Q: The target is a putative transcriptional regulator from Alphaproteobacteria.

Target sequence: MSGMPLIAGCLIGGICGLRSSMGDIQNRLGRNVARLRKAAGMSQETFADHVPIARSYISDIERGARNPTIEVVERLAKALGVNAGTLLD

Starting nanobody, numbered sequentially along the chain: QVQLVETGGGLVQAGGSLRLSCAASGNSIDDYPVGWFRQAPGKQRELVAAITSYGIAIYADSVKGRFTISRDNTKGSVYLQMNSLKPEDTAVYYCAAGEGMYRESDYSYWGRGTQVTVSS

Computed backbone of the complex, before any changes:
Amino acid sequence: MSGMPLIAGCLIGGICGLRSSMGDIQNRLGRNVARLRKAAGMSQETFADHVPIARSYISDIERGARNPTIEVVERLAKALGVNAGTLLD
Amino acid sequence: QVQLVETGGGLVQAGGSLRLSCAASGNSIDDYPVGWFRQAPGKQRELVAAITSYGIAIYADSVKGRFTISRDNTKGSVYLQMNSLKPEDTAVYYCAAGEGMYRESDYSYWGRGTQVTVSS
């Protein structure tokens, strides 16, 4: 029962929304990285080489499966020629 | 204070090639996006190509496959190789540097421009 904070989150609707909002930001990051990478005409592999970072890490980010550090977000933004805020929007 | 200087402009016949160079004096631009813009008489200035410090480039549709942007951080220089030039490419070409590469408003430092004229 202590391992199920989901009930507490649901009882505090804002926390459920906040956790949903946190997962949403990882999805937004992934979609923005994918969009900008594709706009620059690059595969995940080619983009990963430019950052540089592992291709699997890029794949995880793009599908919303990773919560990268602020430093990684900044590196991705600089590589793609946008502000870090643009990647999280 | 950063000053950007464009070189390599001139007169060339249609189908010809030119290579523009952009270098900074003063502070380095190695960590910033650099873009090439052009402005023909009576037209809005438009982004032609841009490259990030990580070597990722974008191009206007009108120049894809003909123009190549590159940078050499050992020289602090950015180049625009322009091949298969057309009369429509006639413009003043500006080098610019800034915080992003997509919008003109992202660029804070600008060169004076170099004229490129493509005769038919």
């Amino acid at each position: 029962m202590s391992g199920m904070p989901l009930i507490a989150g649901c009882l505090i609707g804002g926390i459920c929304g906040l956790r949903s909002s946190m997962g949403d930001i990882q999805n937004r990051l992934g979609r923005n990285v994918a969009r900008l990478r594709k706009a620059a005409g690059m595969s995940q592999e080619t983009f990963a080489d430019h950052v540089p970072i592992a291709r699997s890490y890029i794949s995880d980010i793009e599908r919303g499966a990773r919560n990268p550090t602020i430093e990684v977000v900044e590196r991705l933004a600089k590589a793609l020629g946008v502000n870090a805020g643009t990647l999280l929007d | 204070q950063v000053q950007l200087v464009e070189t390599g402009g001139g007169l060339v016949q249609a189908g010809g090639s030119l290579r523009l160079s952009c270098a900074a004096s003063g502070n380095s631009i190695d960590d910033y996006p650099v873009g090439w813009f052009r402005q023909a008489p009576g037209k809005q200035r438009e982004l032609v190509a841009a490259i990030t410090s990580y070597g990722i480039a974008i191009y206007a549709d009108s120049v894809k496959g003909r123009f190549t942007i590159s940078r050499d951080n050992t020289k602090g220089s950015v180049y625009l190789q322009m091949n298969s030039l057309k009369p429509e490419d006639t413009a003043v070409y500006y080098c610019a540097a800034g915080e992003g590469m997509y919008r003109e408003s992202d660029y804070s430092y600008w060169g004076r421009g170099t004229q490129v004229t493509v005769s038919s």

All structures and binding effects here are computed, not measured.

The first mutant is I to V at position 56, in the binder's CDR2, where isoleucine packs against the target's M42, F47, H50 and A79. Give me a call: keep, cut, or indifferent?

A: Cut; predicted binding worsens sharply, and no reliable complex emerges. Valine is only one carbon shorter, which suggests that this largely hydrophobic patch needs filling closely.

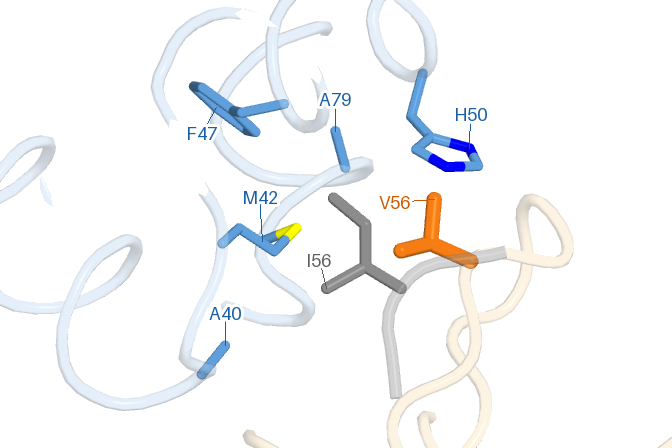
I to V at position 56 (old side chain gray, new one orange), with the target's M42, F47, H50 and A79 in blue. Dashes in these pictures mark polar contacts in a single prediction; some don't hold up in repeat predictions, and the text doesn't count them.

Q: In CDR3, the binder's Y102 rests against the target's L36, G81 and V82. Assume Y to F at position 102 were introduced. Is binding predicted to drop?

A: Yes, steeply, with no dependable binding position. The lost hydroxyl has no modelled hydrogen bond, so the contacts don't explain why.

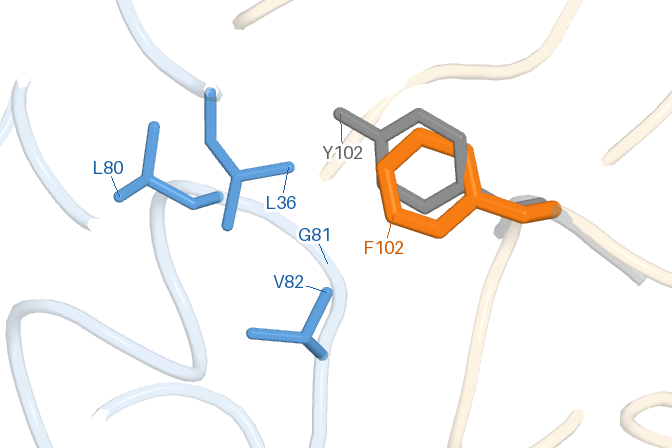
Y to F at position 102, overlaid on the parent pose, near the target's L36, G81 and V82.

Q: Y54, in CDR2, lies against the target's V51, K78 and A79. Would Y to F at position 54 be a step backward?

A: Yes, predicted binding is far worse, and the mutant's placement is uncertain. The ring alone seems insufficient, though the contacts show no specific role for the hydroxyl.

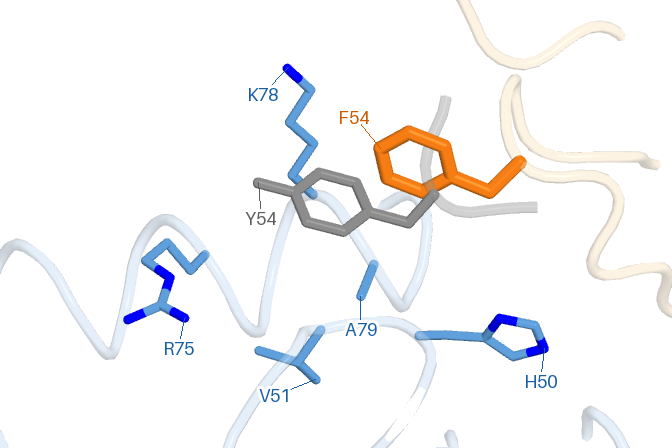
Y to F at position 54, near the target's V51, K78 and A79.

Q: M101, in CDR3, touches the target's G81, and their backbones share a hydrogen bond. Could M to W at position 101 cost the binder some grip?

A: Yes, the predicted grip loosens greatly, leaving no convincing complex. A bulky, rigid indole may not fit where two backbones come so close.

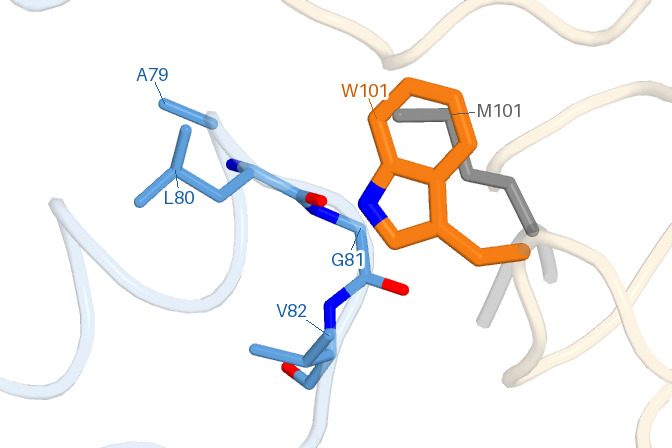
M to W at position 101, overlaid on the parent pose, near the target's G81.

Q: I58, in CDR2, sits against the target's helical A40. What's your call on I to R at position 58?

A: Cut; binding is predicted to be much weaker, with no trustworthy placement. A long, charged side chain probably suits alanine's small nonpolar surface poorly.

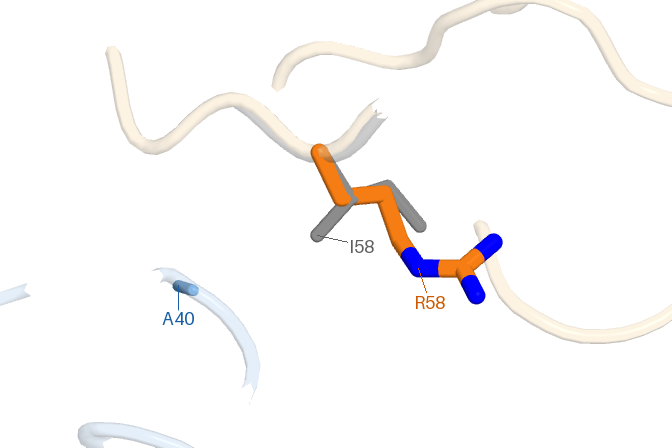
I to R at position 58, overlaid on the parent pose, near the target's A40.

Q: Suppose I to A at position 56, where isoleucine meets the target's M42, F47, H50 and A79. Is binding predicted to fall?

A: Yes, a long way, and no clear arrangement emerges. Alanine removes even more carbon than valine, presumably leaving the patch underfilled.

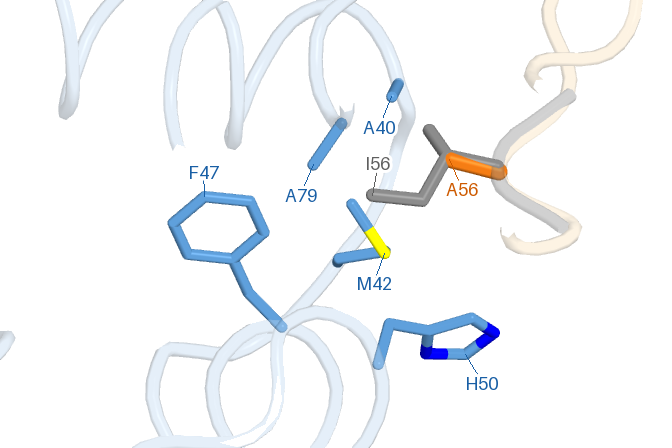
I to A at position 56, overlaid on the parent pose, near the target's M42, F47, H50 and A79.

Q: Would Y to W at position 102, replacing the tyrosine on the target's L36, G81 and V82, set the binder back?

A: No, it's a large predicted step forward, and this mutant becomes the parent sequence. W102 keeps the contact with L36, trades G81 and V82 for A39 and A40 on the target's helix, and hydrogen-bonds to the backbone of its L80. The indole probably helps by combining a broad nonpolar face with an NH donor.

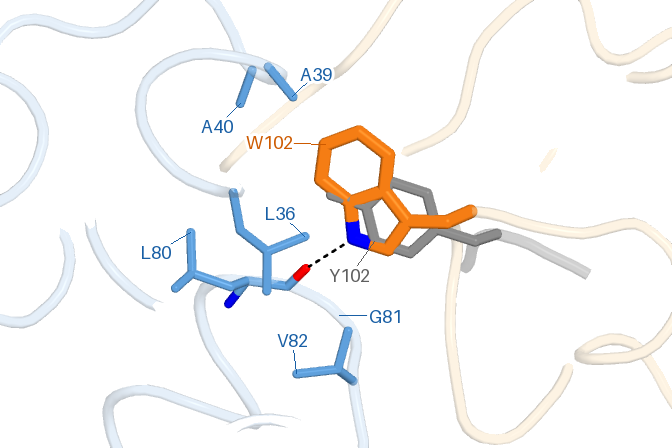
Y to W at position 102, near the target's L36, A39, A40 and L80.

Q: E99, in CDR3, only grazes the target's N83. Could E to P at position 99 loosen the grip?

A: Yes, severely in the prediction, which finds no reliable fit. So little contact is at stake that the likelier cause is proline's constrained backbone reshaping CDR3.

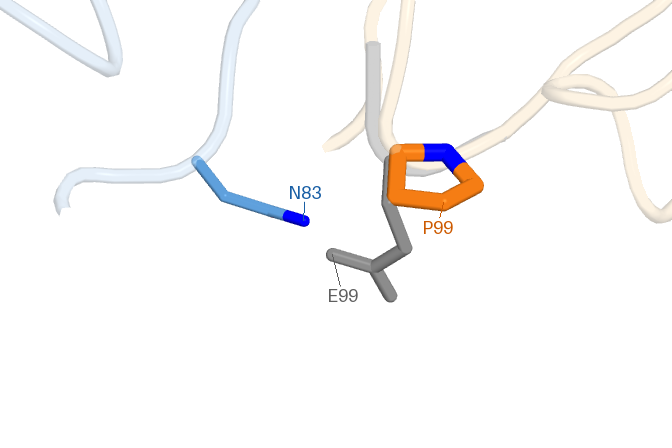
E to P at position 99, overlaid on the parent pose, near the target's N83.

Q: Keep, cut, or indifferent on I to E at position 56, the residue facing the target's M42, F47, H50 and A79?

A: Cut; predicted binding is far poorer, without a credible complex. Burying a carboxylate against mostly nonpolar residues would likely cost it water with little in return.

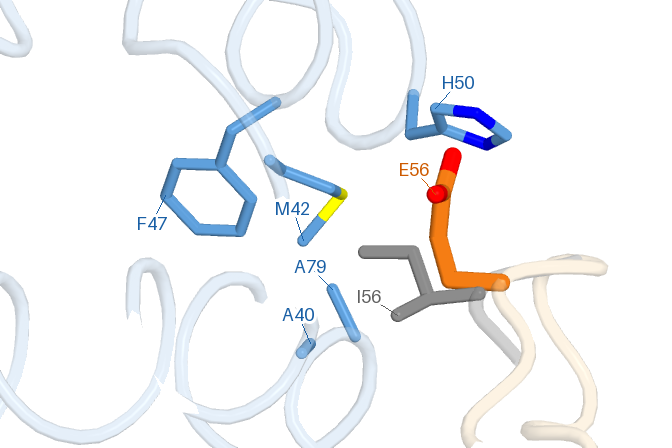
I to E at position 56, overlaid on the parent pose, near the target's M42, F47, H50 and A79.

Q: Assume Y to I at position 54, removing the ring that lies on the target's V51, K78 and A79. Is binding predicted to drop?

A: Yes, heavily. Isoleucine still touches A79 and picks up the target's H50, but loses V51 and K78. It apparently cannot span the surface that tyrosine covers.

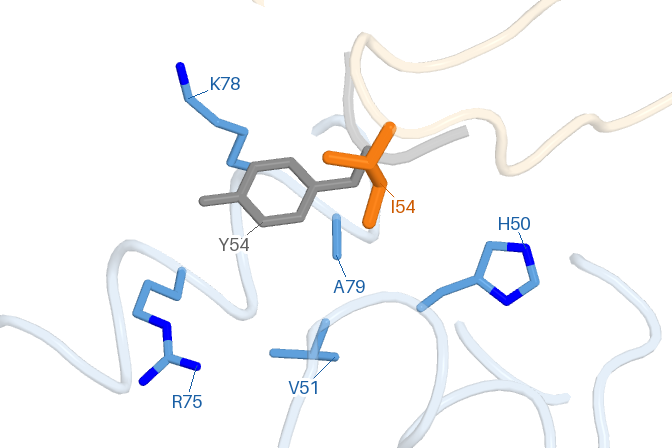
Y to I at position 54, near the target's H50, V51, K78 and A79.

Q: W102 contacts the target's L36, A39 and A40 and bonds to the L80 backbone. Would W to I at position 102 be a step backward?

A: Yes, a big one in the prediction, with the placement unresolved. Isoleucine is smaller and has no side-chain donor, so it probably sacrifices both packing and the hydrogen bond.

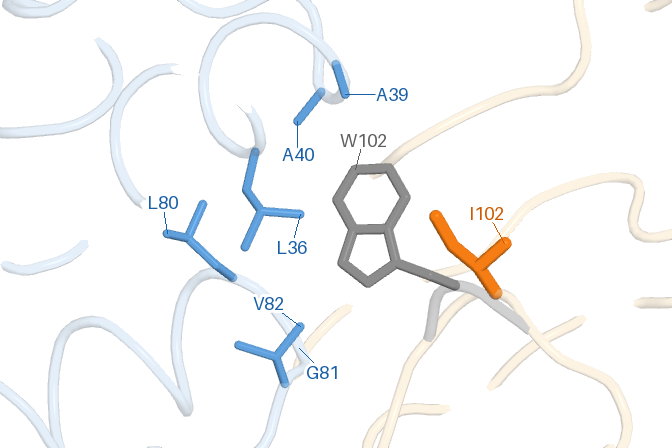
W to I at position 102, overlaid on the parent pose, near the target's L36, A39, A40 and L80.

Q: Could Y to E at position 54, where tyrosine meets the target's V51, K78 and A79, weaken the binder's hold?

A: Yes, the predicted hold is far weaker, and no dependable complex forms. Glutamate could in principle pair with K78, but that apparently cannot replace tyrosine's packing.

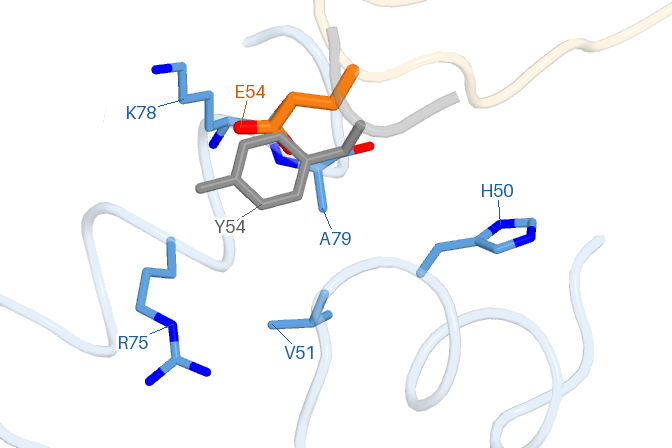
Y to E at position 54, near the target's V51, K78 and A79.

Q: G100, in CDR3, just brushes the target's G81. Your call on G to A at position 100?

A: Cut; predicted binding falls sharply, and the mutant has no settled position. The sparse contacts don't explain such a large effect from one methyl group.

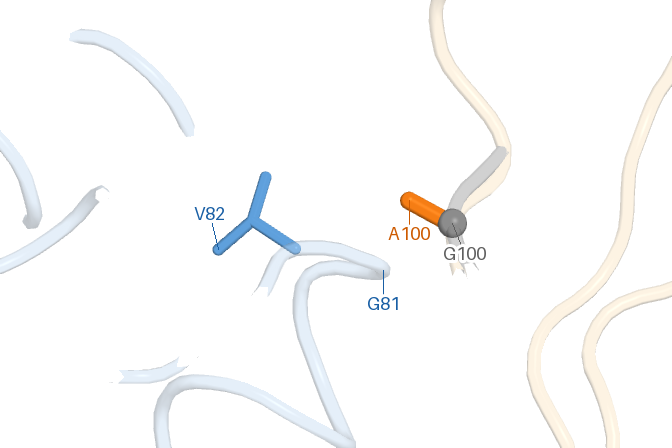
G to A at position 100, overlaid on the parent pose, near the target's G81 and V82.

Q: Suppose W to L at position 102, replacing the indole that meets the target's L36, A39, A40 and L80. Is binding predicted to decline?

A: Yes, greatly, with no convincing fit. Leucine fares like isoleucine, suggesting that hydrophobicity alone is not enough here.

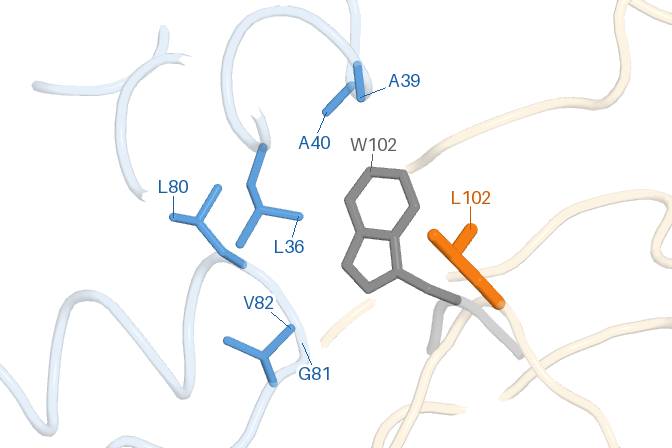
W to L at position 102, overlaid on the parent pose, near the target's L36, A39, A40 and L80.

Q: Would W to K at position 102, at that same site by the target's L36, A39, A40 and L80, be a setback?

A: Yes, predicted binding is much worse and the placement unreliable. Lysine can donate hydrogen bonds, but its thin, charged side chain is probably a poor substitute for a flat ring on this nonpolar surface.

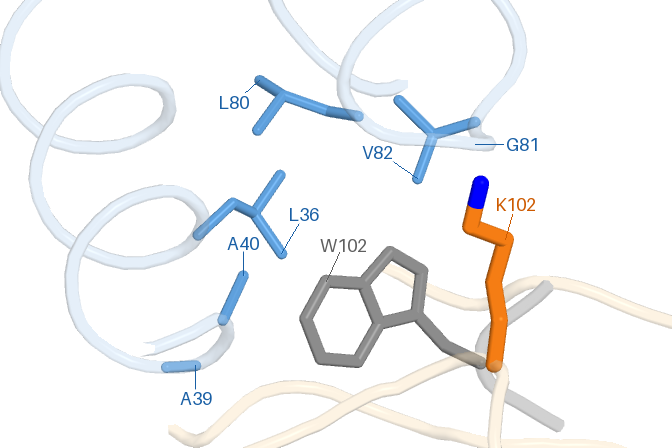
W to K at position 102, near the target's L36, A39, A40 and L80.

Q: Could G to Y at position 100, where glycine hardly reaches the target's G81, cost some grip?

A: No, the predicted grip tightens, and this mutant becomes the parent sequence. Y100 lies along the target's loop at G81, V82 and N83 and hydrogen-bonds to N83. The binder's M101 stops packing against G81 but keeps its backbone bond. Tyrosine's new contacts plausibly outweigh the cost of giving up glycine, whereas alanine may be too short to make them.

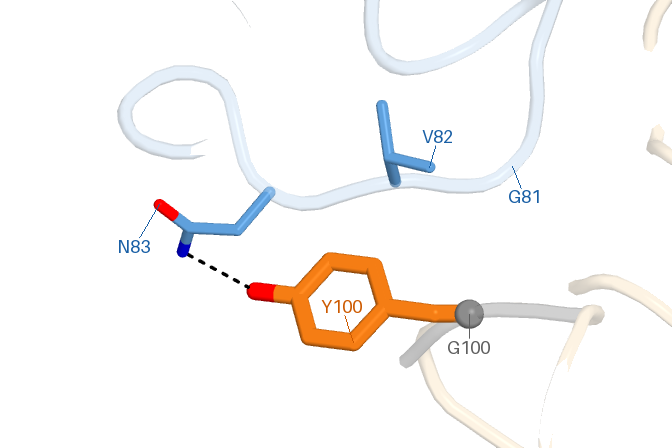
G to Y at position 100, near the target's G81, V82 and N83.

Q: G55, in CDR2, makes only glancing contact with the target's H50. Keep, cut, or indifferent on G to T at position 55?

A: Indifferent; predicted binding is about flat, so the parent sequence keeps its glycine. Threonine gains a hydrogen bond to H50, but that may only repay the cost of displacing water or constraining the loop.

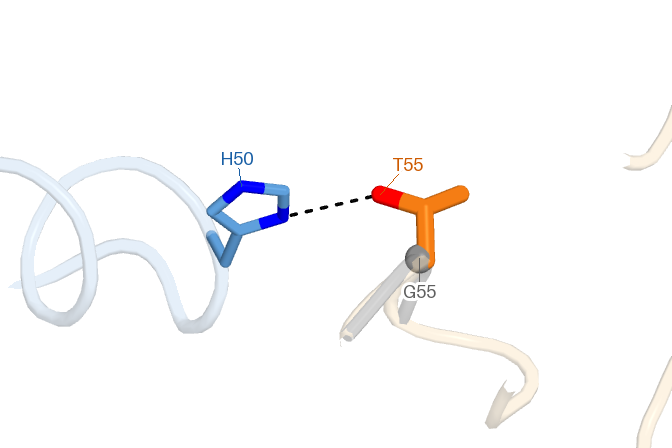
G to T at position 55, near the target's H50.

Q: Which design comes out best overall?

A: The one carrying Y to W at position 102 and G to Y at position 100. It is predicted to bind far better than the starting nanobody, with a confidently modelled interface.

Final sequence: QVQLVETGGGLVQAGGSLRLSCAASGNSIDDYPVGWFRQAPGKQRELVAAITSYGIAIYADSVKGRFTISRDNTKGSVYLQMNSLKPEDTAVYYCAAGEYMWRESDYSYWGRGTQVTVSS

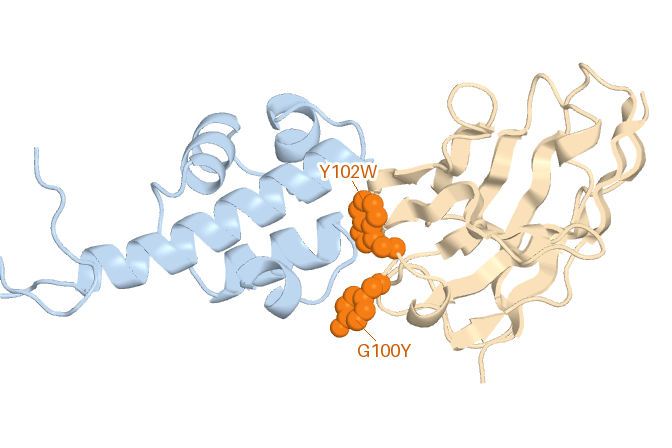
The final complex, with the target pale blue, the binder pale orange and the changed side chains at positions 100 and 102 as orange spheres.

Q: What does this target want from a binder?

A: The predictions favor close, largely nonpolar packing secured by a few hydrogen bonds. In CDR2, they favor tyrosine at 54 across the target's V51, K78 and A79, isoleucine at 56 against its M42, F47, H50 and A79, and isoleucine at 58 on its A40. The binder's T52, never varied, bonds to the target's A79 backbone.

In CDR3, they favor large aromatics that can also hydrogen-bond: tyrosine at 100, reaching the target's N83, and tryptophan at 102, packing on its L36 and A39 and bonding to its L80 backbone. Between them, M101 keeps a backbone bond to the target's G81.

They disfavor shrinking 56, swapping tyrosine for phenylalanine at 54 or 102, aliphatic side chains at those two positions, and the charged replacements tried at 54, 56, 58 and 102. Proline at 99, alanine at 100 and tryptophan at 101 also fare poorly, and an extra hydrogen bond, as at 55, need not improve predicted binding.